User: The target is the bacterial copper chaperone CopZ: MNKTTLKIKGMSCAHCVKKIETALLDLNGVVVAKVNLKKEIAKVKYDGSALTLEDLTATVKEAGYEAAPNK

The starting nanobody, numbered sequentially along its chain, is: QVQLQESGGGLVQAGDSLRLSCAASGRTLSEYTVGWFRQAPGKEREFVAGISRLNGRLHYADFVKGRFTISRDNVKNTVYLQMNSLKPEDTAVYYCAASEGLLVYRSEERYDYWGQGTQVTVSS

Advisor: Every structure and outcome here is predicted, and none is measured.

User: Round 1 changes the binder's H to Q at position 59, Y to H at position 105 and R to F at position 106. In CDR2, H59 rests against target N28, A50 and L51. In CDR3, Y105 contacts target L27 and E62, while R106 touches target N28 and hydrogen-bonds to the surrounding backbone. Does affinity improve?

Advisor: No, predicted affinity is poorer, so the start remains the working design. No reliable pose emerges, and no single mutation can be blamed.

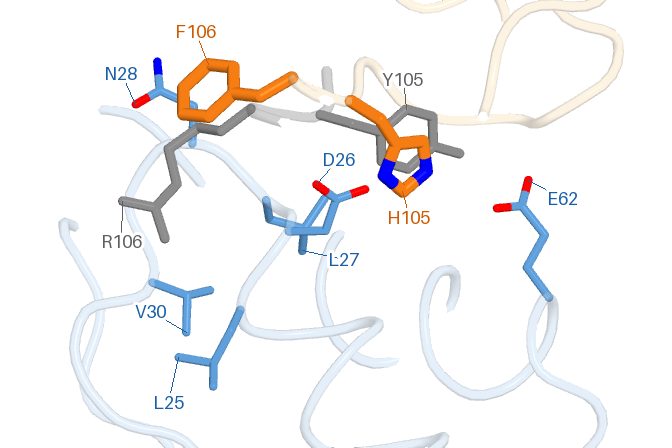
R to F at position 106 and Y to H at position 105 (old side chains gray, new orange), near target D26, L27, N28 and E62 (blue). The close-ups each come from a single predicted structure, whose polar contacts are dashed; the text follows the consensus of the predictions, so the two can differ.

User: Round 2 is L to R at position 102, in CDR3, where the leucine's backbone hydrogen-bonds to target E62. Would binding be better or worse?

Advisor: Worse than the working design, as modelled. Arginine might seem suited to a nearby glutamate, but without a dependable pose the loss is unexplained.

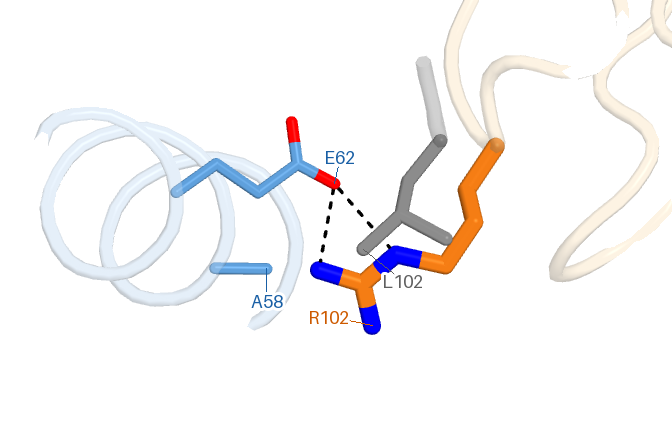
L to R at position 102, beside target A58 and E62.

User: Round 3 combines L to I at position 54, N to R at position 55 and Y to H at position 105. In CDR2, L54 grazes target D55 and A58, and N55 hydrogen-bonds to target D55; Y105 meets target L27 and E62. Is stronger binding predicted?

Advisor: No, predicted binding is weaker, and the binder's placement is uncertain. Histidine at 105 recurs from round 1, but neither round isolates it.

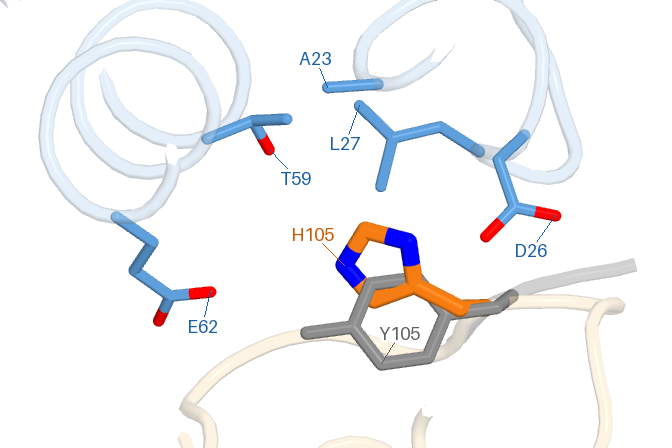
Y to H at position 105, near target L27, T59 and E62.

User: Round 4 is L to F at position 102, the residue whose backbone bonds to target E62. Is that favourable?

Advisor: No, it is predicted to be unfavourable. The new contacts cannot be assigned, leaving the cause unclear.

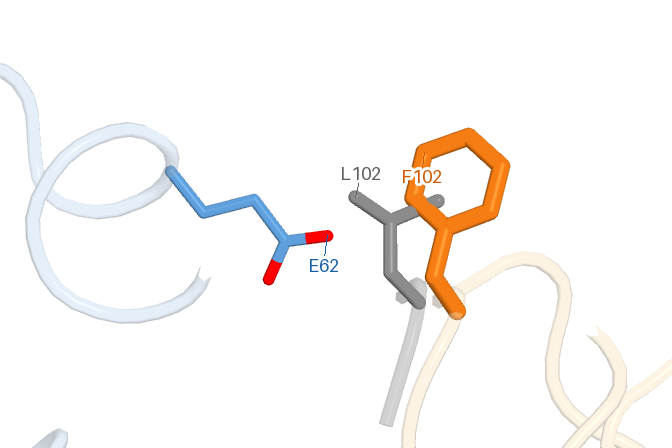
L to F at position 102, beside target E62.

User: Round 5 is H to T at position 59, replacing the ring against target N28, A50 and L51. Does this give better affinity?

Advisor: No, computed affinity is poorer, with no trustworthy pose. Threonine may be too short to cover those target loops.

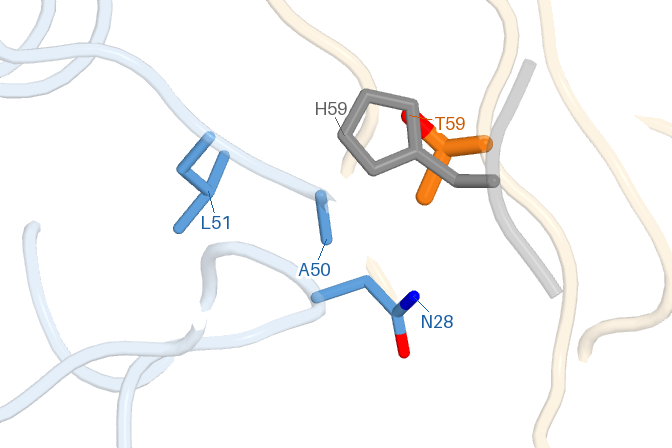
H to T at position 59, near target N28, A50 and L51.

User: Round 6 is G to R at position 101, in CDR3, where glycine scarcely reaches target E62. Would it bind better or worse?

Advisor: Far better in the predictions, and it becomes the working design. R101 lies against target E62, plausibly adding surface and complementary charge. Binder L103 trades target T59 for A58, Y105 gains target T59, and R110 loses its salt bridge to target E62.

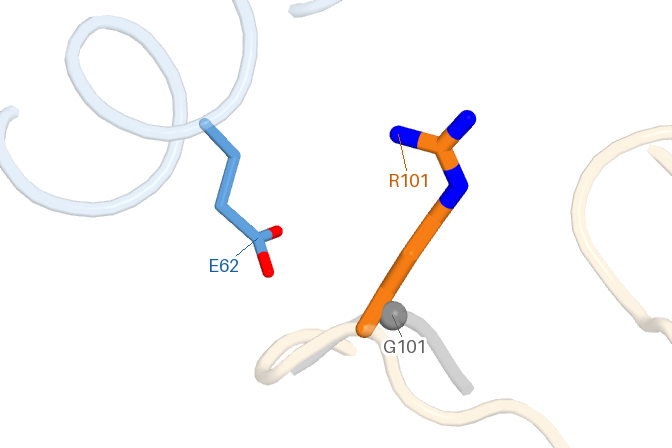
G to R at position 101, beside target E62.

User: Round 7 is R to K at position 106. The arginine hydrogen-bonds to the target backbone at L25, D26, L27 and V30, and leans on L27 and N28. Is binding stronger?

Advisor: Yes, predicted binding is stronger, and the mutation is kept. K106 preserves the backbone pairing with target D26 and nestles against D26, L27 and N28. Lysine may fit this loop more easily, though the contacts do not explain why losing arginine's side-chain bonds pays off.

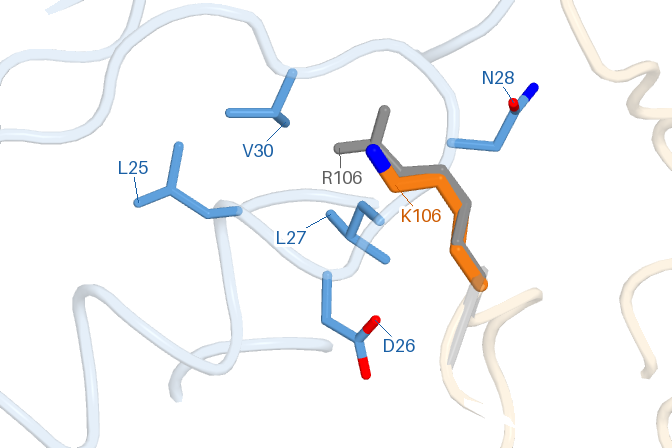
R to K at position 106, along target L25 to N28 and V30.

User: Round 8 tries L to R at position 102 on this working design, where leucine both touches target E62 and bonds to it through its backbone. Is the change favourable?

Advisor: No, it is computed to be strongly unfavourable and is dropped. R102 keeps the backbone bond and adds a salt bridge to target E62. Binder L103 regains target T59, while L54 loses target E54. These contacts do not account for so large a loss.

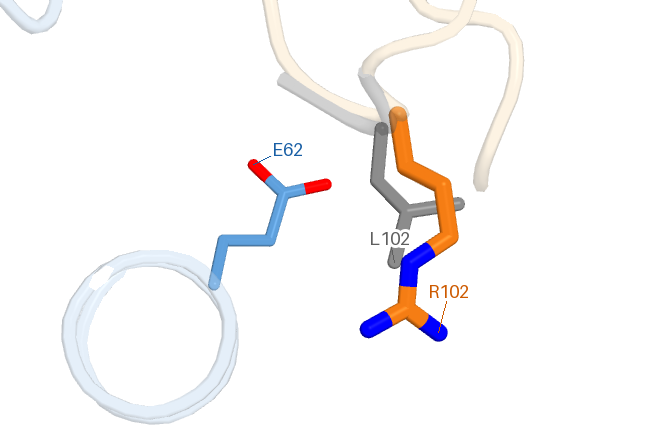
L to R at position 102, beside target E62.

User: Round 9 makes R to Y at position 101, Y to T at position 105 and R to H at position 110, all in CDR3. R101 now only brushes target E62, Y105 contacts target D26, L27, T59 and E62, and R110 salt-bridges target D26. Does affinity improve?

Advisor: No, expected affinity is far poorer, and no clear pose results. Removing two positive charges beside acidic residues may contribute, as may shrinking Y105.

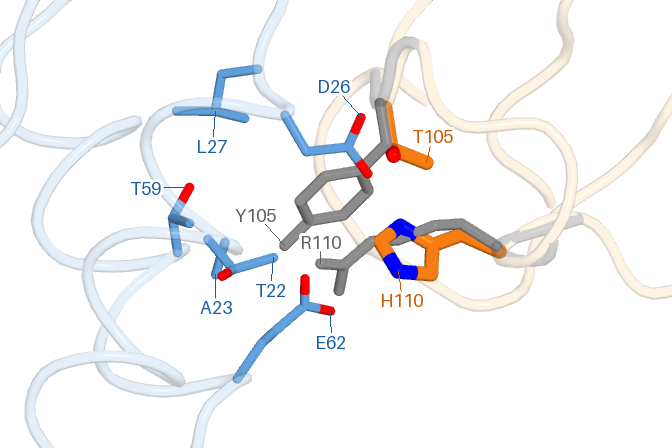
Y to T at position 105 and R to H at position 110, overlaid on the earlier pose near target D26, L27, T59 and E62.

User: Round 10 makes R to T at position 57, L to R at position 102 and L to P at position 103. R57, in CDR2, bonds to the target backbone at S49 and A50 and touches T52. L102 meets target E62, and L103 covers target L27, D55 and A58. Better or worse?

Advisor: Better, as predicted, so all three enter the working design. The pose shifts: T57 touches target A50, P103 sits against target L27 and D55, and R102 bonds to the target's A50 backbone and salt-bridges D55. R101 gains a salt bridge to target E62 and V104 engages target N28 further, while N55 loses its bond to target D55. Since R102 alone hurts, its companions probably let it reach a different partner.

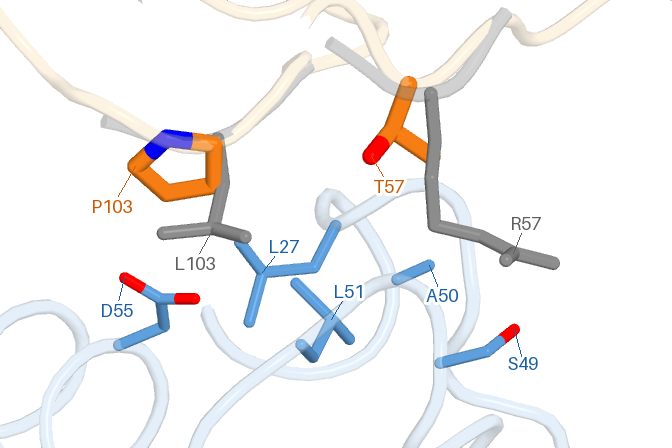
L to P at position 103 and R to T at position 57, with the old binder overlaid on the new pose near target L27, A50 and D55.

User: Round 11 makes R to L at position 101, V to E at position 104 and S to R at position 107. These CDR3 residues respectively salt-bridge target E62, pair with target N28's backbone and hydrogen-bond to target D26. Is stronger binding predicted?

Advisor: No, modelled binding is much weaker, with no settled pose. Leucine cannot form the salt bridge, and the new charged side chains may crowd the target loop, but their effects cannot be separated.

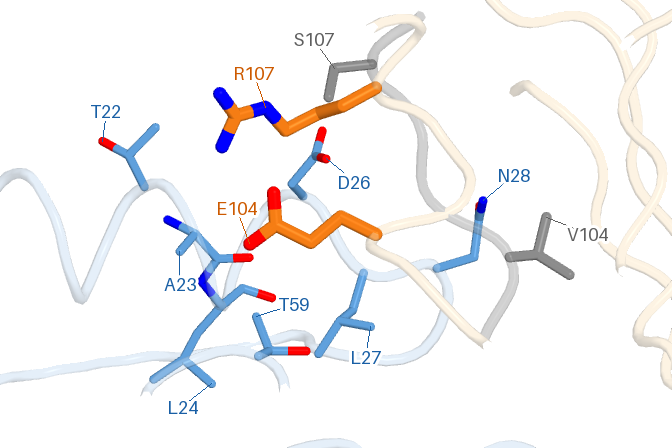
V to E at position 104 and S to R at position 107, overlaid on the earlier pose near target D26, L27 and N28.

User: Round 12 is R to T at position 102, replacing the arginine that engages target A50 and D55. Is that favourable?

Advisor: No, the prediction is very unfavourable. T102 makes no lasting contact, and binder Y105 loses its contact with target D26 and its bond to T59. In this pose, arginine's reach and charge seem important.

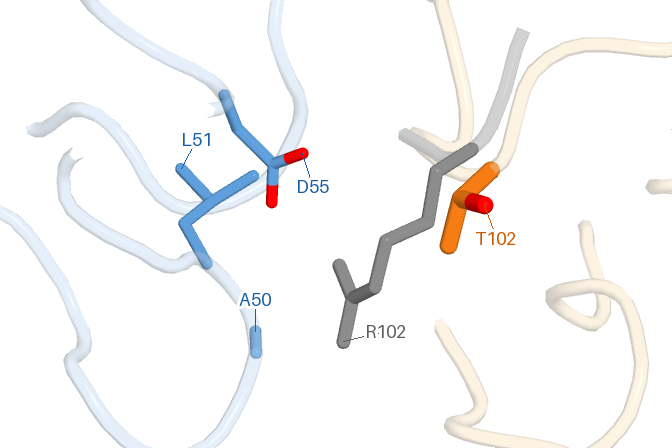
R to T at position 102, near target A50, L51 and D55.

User: Round 13 makes T to K at position 57, K to L at position 106 and R to A at position 110. T57 touches target A50, K106 engages target L25, D26 and N28, and R110 bridges target D26 and E62. Is affinity better?

Advisor: No, predicted affinity is far poorer, and the pose is unresolved. Losing R110's salt bridges and K106's polar tip could each contribute, as could added bulk at 57.

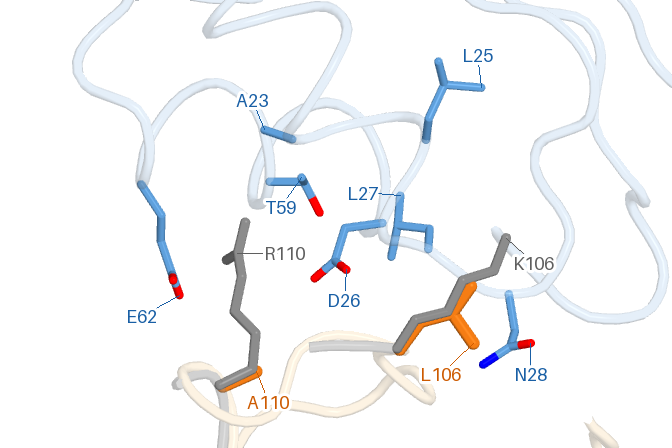
K to L at position 106 and R to A at position 110, overlaid on the earlier pose near target L25, D26, N28 and E62.

User: Round 14 is Y to A at position 105. The tyrosine lies across target D26, L27 and T59, hydrogen-bonding to the last. Would binding be better or worse?

Advisor: Much worse, by computation. A105 only skims target D26, L27 and N28, probably leaving the ring's space unfilled.

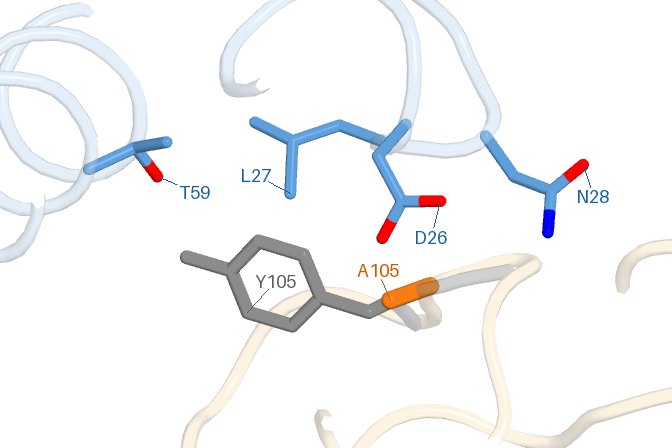
Y to A at position 105, near target D26, L27, N28 and T59.

User: Round 15 replaces that same ring with Y to R at position 105. Does it bind more strongly?

Advisor: No, it is predicted to bind far more weakly. R105 touches target L27, bonds to T59 and salt-bridges E62, but binder R110 loses its bridge to target D26. Charge apparently cannot replace aromatic packing here.

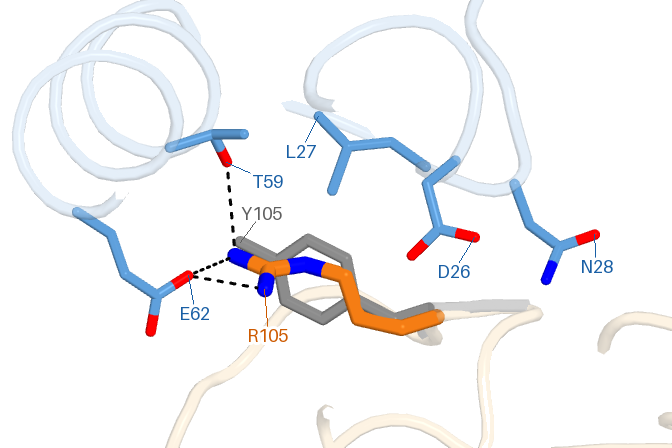
Y to R at position 105, near target L27, T59 and E62.

User: Round 16 is S to V at position 107, where serine's backbone and hydroxyl both hydrogen-bond to target D26. Is this favourable?

Advisor: No, it is modelled as highly unfavourable. V107 merely rests against target D26, and binder R110 loses its bridge to that aspartate. A nonpolar branch likely disrupts the network around the carboxylate.

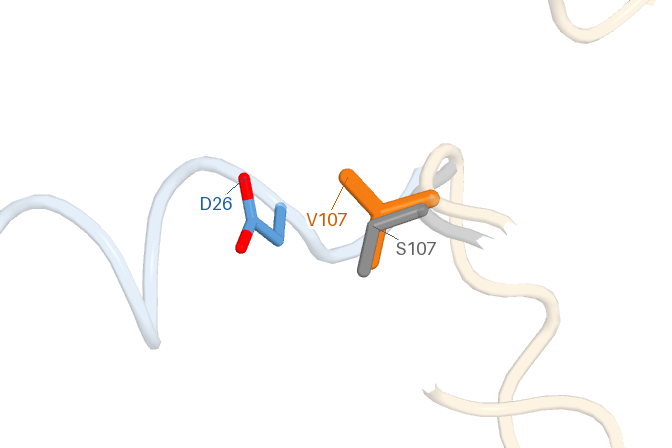
S to V at position 107, beside target D26.

User: Which design is best overall?

Advisor: The round 10 design, carrying T57, R101, R102, P103 and K106, has a confidently modelled interface and is predicted to bind far better than the start: QVQLQESGGGLVQAGDSLRLSCAASGRTLSEYTVGWFRQAPGKEREFVAGISRLNGTLHYADFVKGRFTISRDNVKNTVYLQMNSLKPEDTAVYYCAASERRPVYKSEERYDYWGQGTQVTVSS

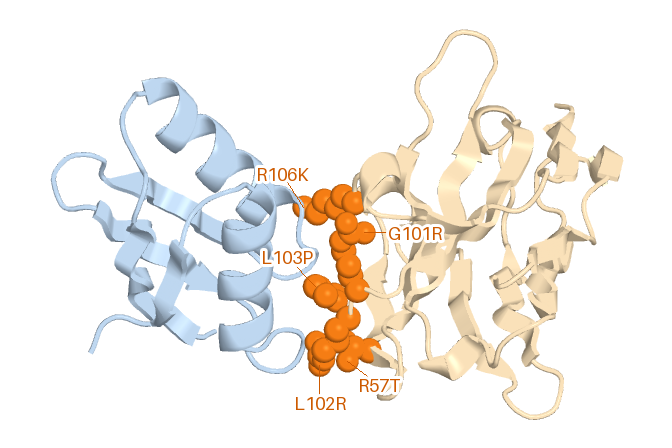
The final complex, with the target pale blue, the binder pale orange and its changed side chains as orange spheres.

User: What does CopZ want from a binder?

Advisor: The predictions favour a CDR3 that meets the target's acidic residues with arginines: R101 at target E62, R102 at target D55, and R110 at target D26 and E62. R102 is favoured only alongside T57 and P103.

Along the target's D26 to N28 stretch, they favour backbone pairing from binder V104 and K106, tyrosine's ring at 105 and a small hydrogen-bonding side chain at 107, with H59 and framework F47 against target N28.

They argue against shortening H59 or R102, replacing Y105, making position 107 nonpolar, or adding arginine simply because an acidic residue is near.